# A nanobody against a DUF4180 domain-containing protein

The target is a DUF4180 domain-containing protein from Bacteroidota, and the sequence used here may represent one domain of it.

Target sequence: MIKTIKKVVVKKHSENGIEIAEVLSDQLLINNESDGLDLVGTLYFQGYDRMILHKDTITPKFFDLKTGLAGEVLQKFSNYRMRLVIVGDFKSHTSESLQAFIYECNQGKIVNMVEKLSQAIERLSN

The binder is a nanobody (VHH) of 120 residues.

Starting sequence: QVKLQQSGGGLVQPGGSLRLSCAASESIDSNYEWGWYRQAPGNQRELVATITNRGSTNYADSVKGRFTISRDNAKNTVYLQMNNLEPGDTAVYYCNLIVREDDDIIILYWGQGTQVTVSS

Co-folded model of the target and the binder:
């Protein structure tokens, strides 16, 4: 369960017959591994297999690869076969290890990190 | 702002019964769906039961015939009646309320969770 969040807003995007869930909050949606499981499961039960999260709803610890949080959370998305795109500023304050991670992720379709919502929708609608 | 307040958990012997309640702080006049979920330590969250605003219900196979979801629209409350409880039903139970605000916007509300423990 999301410990500090009692309300989550989901905006549906429909593109090429594919439904995509953009998850919105004014608080952190991902603060730990348990939050990731709760969020993925919730959207899975609503019939989604394509999710957009915004970087500012994810703890910075996710993007610090030494913490292992990214691996734990992304494993939950993989278990549900949930494709994820994270939208946000990835040009600033980005270590070499994180840039390599982003590059590798963006070669596939499982998780992607992009700067604009339109890019996320384009990736998830193909 | 809608808030969900849960009540009704506790400790019960195998074969016993409990009734969980989840009340919304405001009336909901749009398309909605109530749900009950549960999570035991070390396990993934499991959907237990749902009820739509039209009264249609759905249940997990593990609880069919033992659990009943119902609602009281006048009280903005959903219930889960749990009969013939087994140790495997031990978990934290969460209600949720899903409200369609628009054709392309839904809002998910969650209760705080309540512990159910079934042990002899």
């Amino acid at each position: 369960m999301i410990k500090t969040i009692k309300k989550v807003v989901v905006k549906k995007h429909s593109e090429n017959g594919i439904e995509i869930a953009e998850v919105l909050s004014d608080q952190l949606l991902i603060n730990n591994e348990s939050d990731g499981l709760d969020l993925v499961g919730t959207l899975y039960f609503q019939g989604y297999d394509r999710m957009i999260l915004h970087k500012d709803t994810i703890t910075p610890k996710f993007f610090d690869l030494k913490t292992g949080l990214a691996g734990e959370v992304l494993q939950k998305f993989s278990n549900y076969r949930m494709r994820l795109v994270i939208v946000g500023d990835f040009k600033s304050h980005t270590s070499e290890s994180l840039q390599a991670f982003i590059y590798e992720c963006n070669q596939g379709k499982i998780v992607n990190m992009v700067e604009k919502l339109s890019q996320a929708i384009e990736r998830l609608s193909n | 702002q809608v808030k969900l307040q849960q009540s009704g958990g506790g400790l019960v012997q195998p074969g016993g019964s409990l009734r969980l309640s989840c009340a919304a702080s405001e009336s909901i006049d749009s398309n909605y769906e109530w749900g009950w979920y549960r999570q035991a330590p070390g396990n993934q969250r499991e959907l237990v039961a749902t009820i739509t605003n039209r009264g249609s219900t759905n249940y997990a196979d593990s609880v069919k015939g033992r659990f009943t979801i119902s609602r009281d629209n006048a009280k903005n409350t959903v219930y889960l009646q749990m009969n013939n409880l087994e140790p495997g039903d031990t978990a934290v139970y969460y209600c949720n309320l899903i409200v369609r605000e628009d054709d392309d916007i839904i809002i998910l509300y969650w209760g705080q969770g309540t512990q159910v423990t079934v042990s002899s």

The site combines a target strand, running from Lys7 to Lys12, with a helical surface that includes Asp38, Thr42, Phe45 and Gln46. Residues are numbered sequentially along each chain, without an antibody numbering scheme.

In the starting design, the nanobody's third variable loop, CDR3, lies alongside the strand. Binder Asp104, Ile106, Leu108 and the framework residue Trp110 form backbone hydrogen bonds with target Lys12, Val10, Val8 and Lys6, respectively, in the manner of an antiparallel β-sheet. Elsewhere in the framework, Tyr37 and Leu47 rest against target Phe45, and Arg45 forms a salt bridge with target Asp38.

Every structure described here, like every gain, loss or tie, is computed rather than measured. Each step applies mutations to the current lead, the best design up to that point.

## Step 1: I98R/D104G

The mutations under evaluation are I98R/D104G, and the result is predicted to bind far more loosely than the starting design. Beforehand, binder Ile98 lies against target Gln46, while binder Asp104 pairs with target Lys12. The variant cannot be placed reliably on the target. A long, charged arginine may be a poor substitute for compact isoleucine, though its effect cannot be separated from that of the glycine. The starting design remains the current lead.

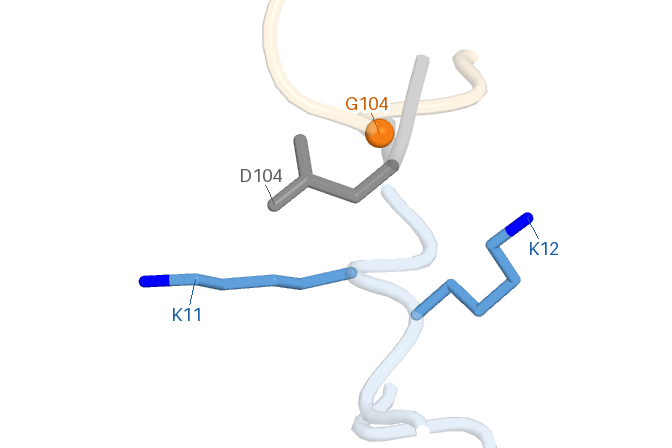
D104G beside target Lys11 and Lys12, with the old side chain in gray, the new residue in orange and target residues in blue. Dashes in these pictures mark polar contacts in a single prediction; a bond that most other predictions lack is treated as absent in the text.

## Step 2: D104N/I105L

Relative to the current lead, D104N/I105L is predicted to strongly disfavor complex formation. Binder Asp104 sits against target Lys12, whereas binder Ile105 only grazes target Val9, Val10 and Lys11. Both substitutions look conservative, yet no dependable binding geometry emerges. Removing a negative charge near the lysines could matter, as could losing isoleucine's β-branch, a fork next to the backbone that favors extended strands. Neither mutation is kept.

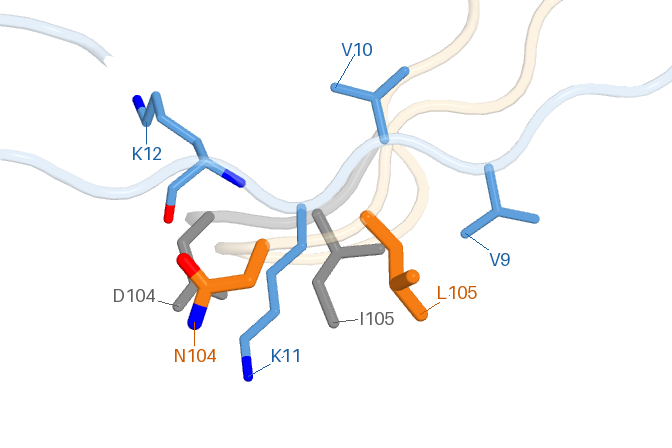
D104N/I105L with target Val9, Val10, Lys11 and Lys12.

## Step 3: I107Y/L108H

Taken as a pair, I107Y/L108H appears in the model to disfavor binding severely. In the current lead, binder Ile107 contacts target Lys7, and binder Leu108 nestles against target Val8 and Val10. The variant's position is too uncertain to assign new contacts. Polar histidine plausibly suits those valines less well than leucine does, and the bulkier tyrosine may add to the cost. The pair is dropped.

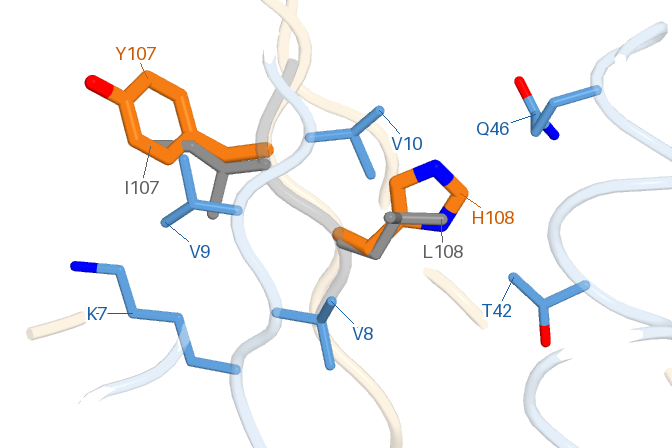
I107Y/L108H overlaid on the earlier design's pose, with target Lys7 through Val10, Thr42 and Gln46.

## Step 4: I98V/D102S

The predicted effect of I98V/D102S on binding, judged against the current lead, is an improvement. Binder Val98 preserves the packing against target Gln46 with a smaller side chain that is still β-branched. Binder position 102 has no persistent target contact as either aspartate or serine. The contacts therefore do not explain the gain. Both mutations pass into the current lead.

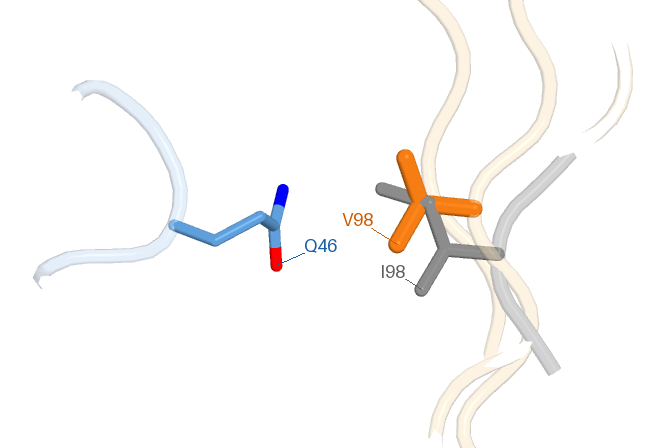
I98V beside target Gln46.

## Step 5: V98S/R100T/L108E

V98S/R100T/L108E: a much worse binder, by prediction. Before the change, binder Val98 meets target Gln46, binder Leu108 meets target Val10 and Thr42, and binder Arg100 has no stable partner on the target. Afterward, the model finds no convincing complex. A likely liability is the glutamate, whose charge would have to shed water to occupy leucine's place. The current lead stands.

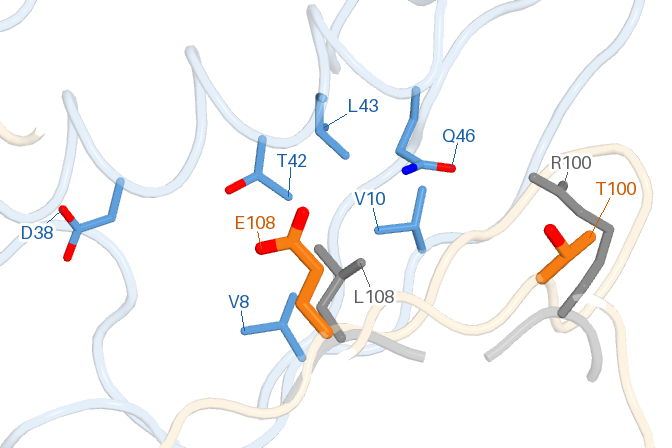
L108E and R100T superimposed on the earlier design's pose, with target residues including Val8, Val10, Thr42 and Gln46.

## Step 6: E33S/N96Y/I106L

What E33S/N96Y/I106L does to this binder is lower its predicted affinity. Binder position 33, in CDR1, skims target Gln46 before and after, and the new Tyr96 only just reaches target Thr42. Binder Leu106 retains the backbone bond to target Val10 but loses isoleucine's packing against that residue and target Gln46. Moving the branch point outward may spoil the fit, even though binder Trp110 gains contact with target Lys6. The set is discarded.

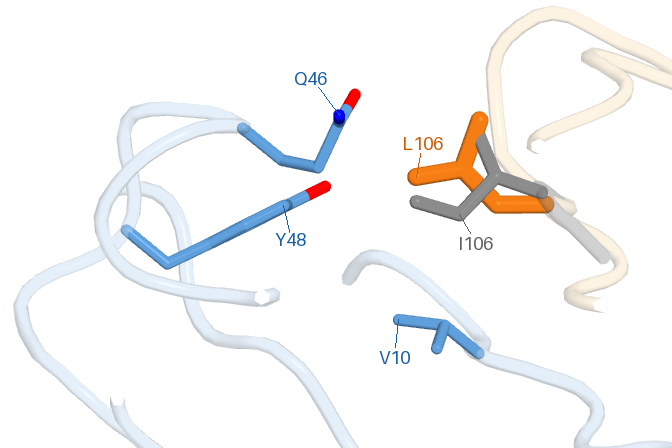
I106L with target Val10, Gln46 and Tyr48.

## Step 7: V98H/D104R

Here V98H/D104R is evaluated, and the resulting binder is expected to hold the target far more loosely than the current lead. Binder Val98 ordinarily touches target Gln46, and binder Asp104 bonds to the backbone of target Lys12. No trustworthy arrangement is found for the variant. Arginine may be repelled by the strand's lysines, and a histidine ring may fit poorly where valine sits. Neither is carried forward.

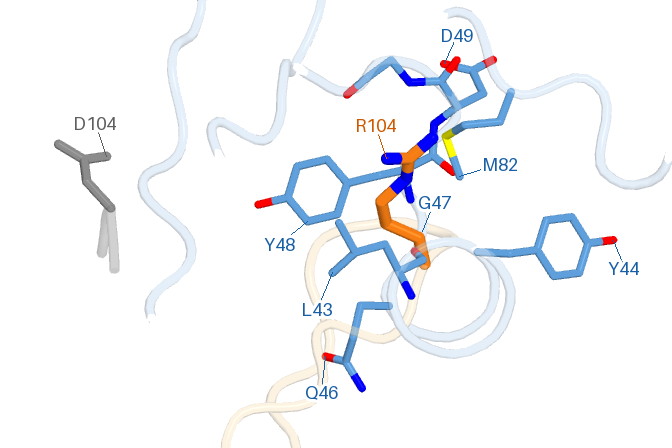
D104R laid onto the earlier design's pose, with target residues including Gln46, Tyr48, Asp49 and Arg50.

## Step 8: V98L/D103E

Compared with the current lead, V98L/D103E seems to disfavor formation of the modelled complex. Binder Leu98 still contacts target Gln46. However, the hydrogen bond from binder Asp103 to target Lys12, which involves the backbone, gives way to a glancing contact from Glu103. Binder Leu108 also loses its packing against target Val10, suggesting that the longer side chains shift the loop. The current lead is unchanged.

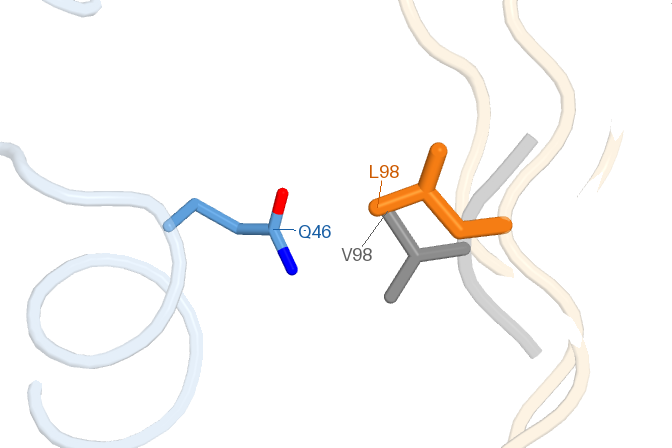
V98L next to target Gln46.

## Step 9: V98T/I106M/L108I

Taken together, the mutations V98T/I106M/L108I are predicted to favor binding. Binder Ile108 keeps the backbone bond to target Val8 and the contact with target Thr42, while trading target Val10 for Gln46. Binder Met106 reproduces its predecessor's contacts, and binder Thr98 only brushes target Gln46.

Nearby, binder Ile107 gains packing against target Val9 and binder Trp110 gains a hydrogen bond to target Thr42, although binder Leu47 loses its contact with target Phe45. The paired strand may be better seated, but no single mutation can be credited. All three enter the current lead.

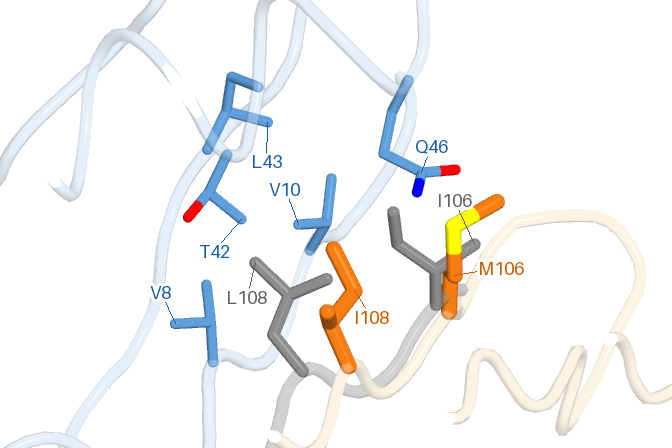
L108I and I106M with target Val8, Val10, Thr42, Leu43 and Gln46.

## Step 10: R100D/M106I

Judged against the current lead, the computed effect of R100D/M106I is an improvement in binding. The restored binder Ile106 lies against target Val10 and Lys12, where methionine meets Val10 and Gln46, and binder Ile108 gains packing against target Val8. Binder position 100 has no lasting target contact in either form. Exchanging its positive charge for a negative one may nevertheless suit the lysine-rich strand at a distance. Both mutations are retained, their separate contributions unknown.

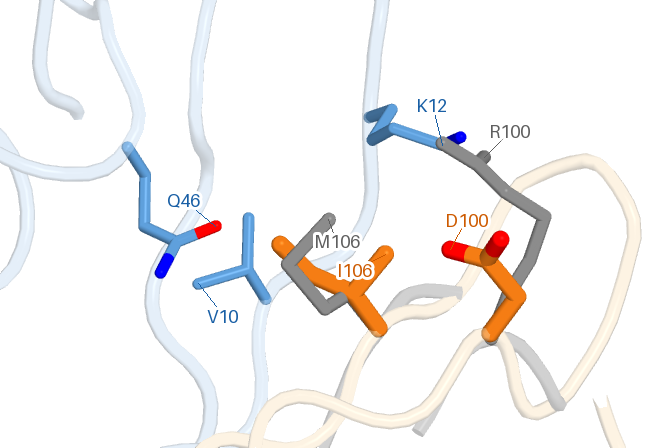
R100D/M106I with target Val10, Lys12 and Gln46.

## Step 11: I107F/Y109A

I107F/Y109A: a far weaker binder in the prediction. Binder Ile107 and Tyr109 both lean on target Lys7, and the isoleucine also covers target Val9. The variant has no well-defined placement. Alanine removes most of the surface that could lie along the lysine, while phenylalanine puts a large ring in place of a strand-favoring branch, so either could be responsible. The pair is set aside.

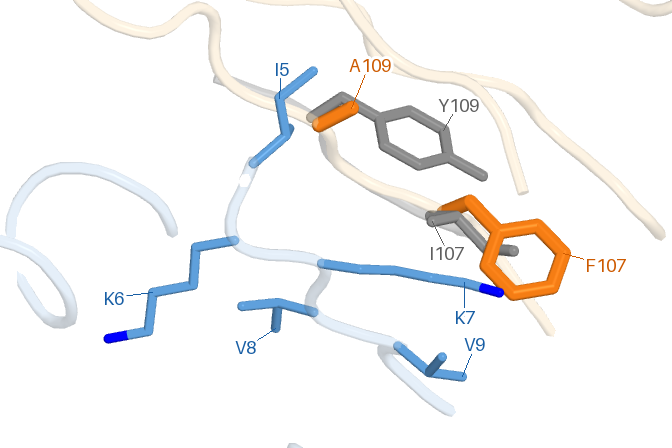
I107F/Y109A alongside target Ile5 through Val9.

## Step 12: D103Y/I108D/Y109Q

Introducing D103Y/I108D/Y109Q sharply lowers the expected affinity. In the current lead, binder Asp103 hydrogen-bonds to target Lys12, binder Tyr109 contacts target Lys7, and binder Ile108 fits among target Val8, Thr42 and Gln46. The variant yields no reliable structure of the complex. As in step 5, burying an acid at binder position 108 is a plausible cause, again confounded by accompanying mutations. None is adopted.

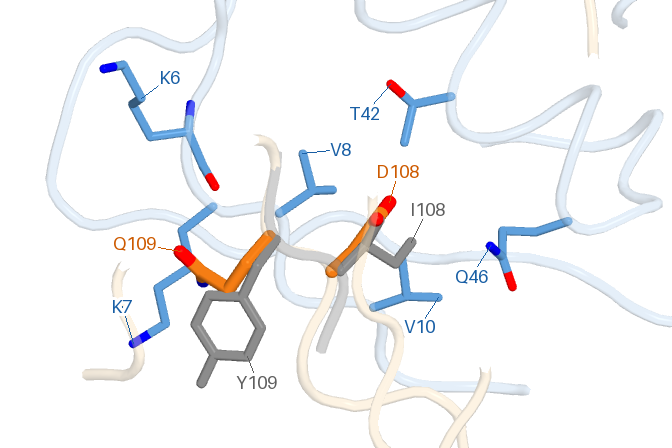
I108D and Y109Q overlaid on the earlier design's pose, with target residues including Lys7, Val8, Thr42 and Gln46.

## Step 13: I106S/I108Y

The pair under evaluation is I106S/I108Y, and it gives a looser predicted binder than the current lead. Both backbone bonds survive, but binder Ser106 gives up the packing against target Val10 and Lys12. Binder Tyr108 exchanges packing on target Val8 and Thr42 for Val10, stays against Gln46, and hydrogen-bonds to target Tyr48.

The framework gains contacts with target Thr4, while binder Thr98, Asp103 and Trp110 lose hydrogen bonds to target Gln46, Lys12 and Thr42, respectively. The new contacts apparently fail to repay those displaced, and the current lead stays.

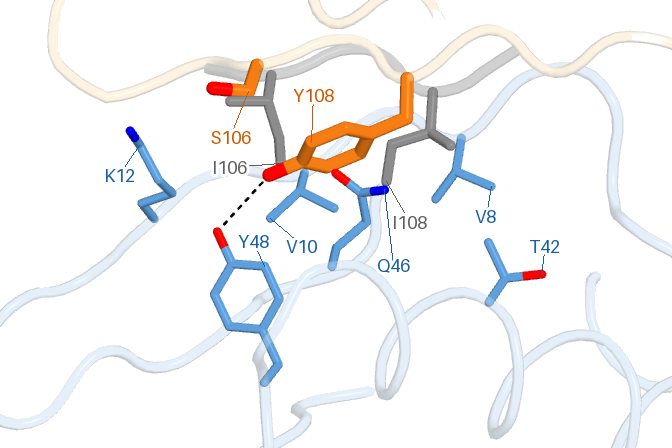
I106S/I108Y with target Val8, Val10, Lys12, Thr42, Gln46 and Tyr48.

## Step 14: I106T/Y109V

Relative to the current lead, I106T/Y109V is expected to disfavor complex formation. Binder Thr106 holds the backbone bond to target Val10 without isoleucine's packing. Binder Val109 no longer rests on target Lys7 and merely grazes Lys6. Also lost are binder Asp103's bond to target Lys12 and binder Ile108's packing against target Val8. Both new residues are β-branched, which suggests that strand preference cannot replace side-chain surface. They are not kept.

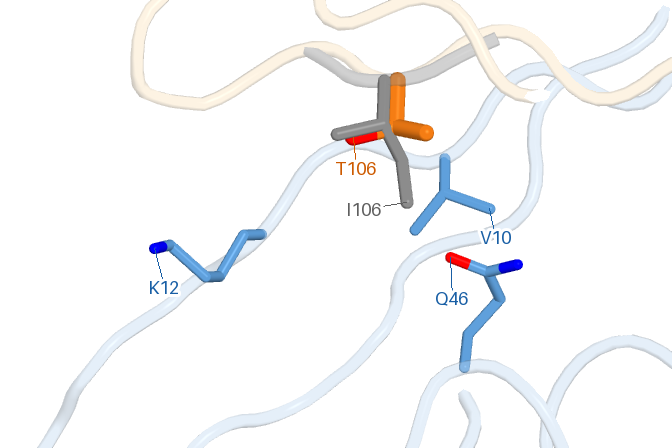
I106T with target Val10, Lys12 and Gln46.

## Step 15: I106M/I107F/I108F

As a group, I106M/I107F/I108F appears to weaken predicted binding greatly. The three binder isoleucines cover much of the target strand and reach target Thr42 and Gln46. With them replaced, the model cannot settle on a bound orientation. Because methionine at binder position 106 is tolerated in step 9, suspicion falls more on the phenylalanines, or on losing all three β-branches at once. The isoleucines remain.

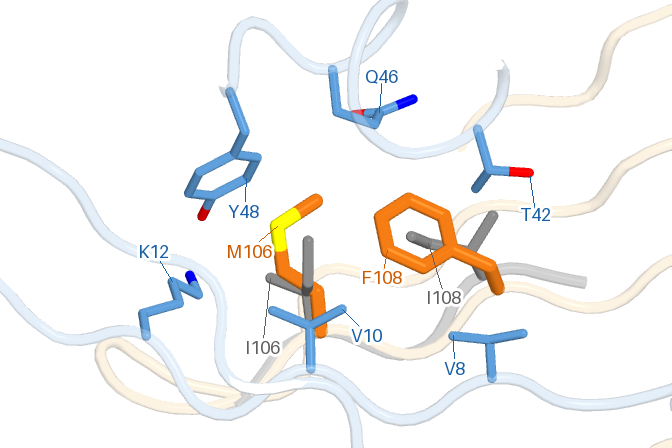
I108F and I106M with target Val8, Val10, Lys12, Thr42, Gln46 and Tyr48.

## Step 16: D104G/Y109H

The predicted effect of D104G/Y109H on binding, set against the current lead, is about neutral. Binder Gly104 forfeits a salt bridge to target Lys11 but keeps the backbone bond to target Lys12. Binder His109 takes over tyrosine's contact with target Lys7.

Binder Asp100 now forms a salt bridge with target Lys12, binder Asp103 moves its hydrogen bond from target Lys12 to Lys11, and binder Ile106 loses packing against target Val10. These gains and losses may roughly cancel. Glycine's tolerance here also points toward I98R as the problem in step 1, although the backgrounds differ. The current lead is retained.

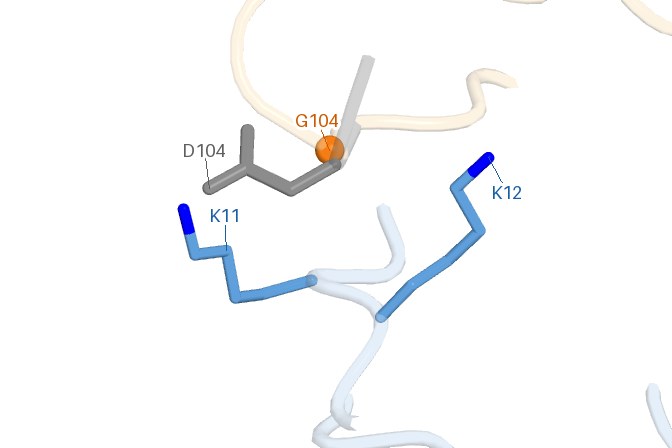
D104G with target Lys11 and Lys12.

## Step 17: D104N/I105T/I108T

D104N/I105T/I108T: a far worse binder, as computed. Binder Asn104 keeps its backbone bond but lacks the salt bridge to target Lys11, and binder Thr105 loses close contact with the same lysine. Binder Thr108 still pairs with target Val8, but replaces packing against target Val8, Thr42 and Gln46 with a hydrogen bond to Gln46.

Binder Tyr37 also loses its packing against target Phase45, and binder Thr98 and Asp103 lose their hydrogen bonds to the target. Backbone pairing seems insufficient without the side chains that support it. The mutations are rejected.

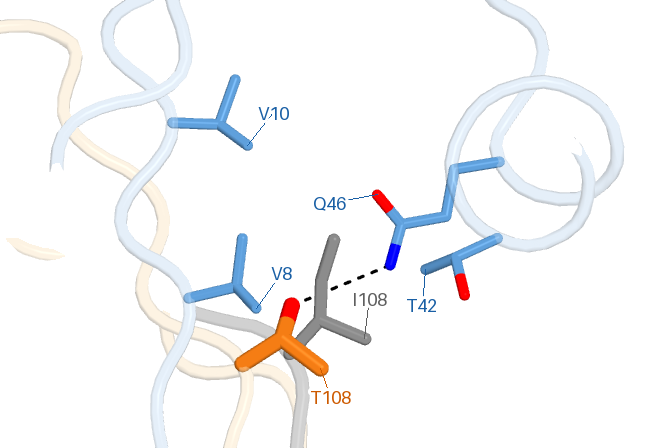
I108T with target Val8, Val10, Thr42 and Gln46.

## The final design

The best design overall is the one from step 10, which is predicted to bind far better than the start. Its net mutations are I98T/R100D/D102S/L108I.

Final sequence: QVKLQQSGGGLVQPGGSLRLSCAASESIDSNYEWGWYRQAPGNQRELVATITNRGSTNYADSVKGRFTISRDNAKNTVYLQMNNLEPGDTAVYYCNLTVDESDDIIIIYWGQGTQVTVSS

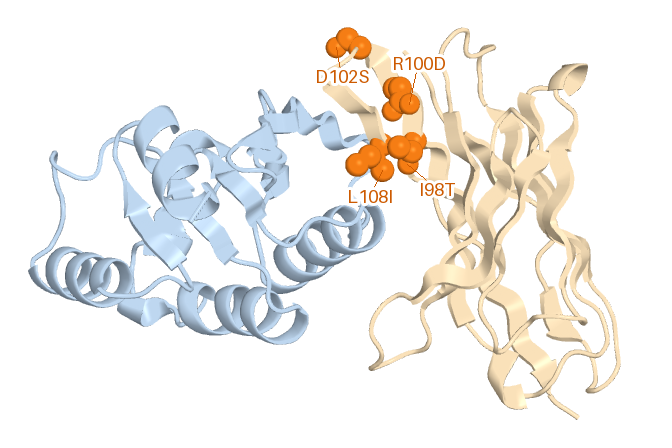
The whole final complex, with the target in pale blue, the binder in pale orange and side chains that differ from the start as orange spheres.

## What the target wants from a binder

The predictions favor an extended binder strand whose positions 104, 106, 108 and 110 pair with the backbone of target Lys12, Val10, Val8 and Lys6. Isoleucines at binder positions 105 to 108 supply nonpolar packing, with Ile108 bridging the target's strand and helix. Binder position 109 seems to prefer a ring, tyrosine or perhaps histidine, against target Lys7.

Around this core, the predictions favor a compact β-branched residue at binder position 98, facing target Gln46, and an acidic loop near target Lys11 and Lys12, although binder Asp104 itself can be replaced in at least one context. The framework contacts are untested by mutation: binder Tyr37, Gln44, Arg45 and Trp110 meet target Phe45, Tyr80, Asp38 and Thr42, respectively.

The disfavored designs include those with charged, polar or aromatic residues at binder position 108, aromatic residues at 107, leucine or small polar residues at 106, or arginine at 98 or 104. Since every step combines mutations, these preferences are inferred from patterns across the variants.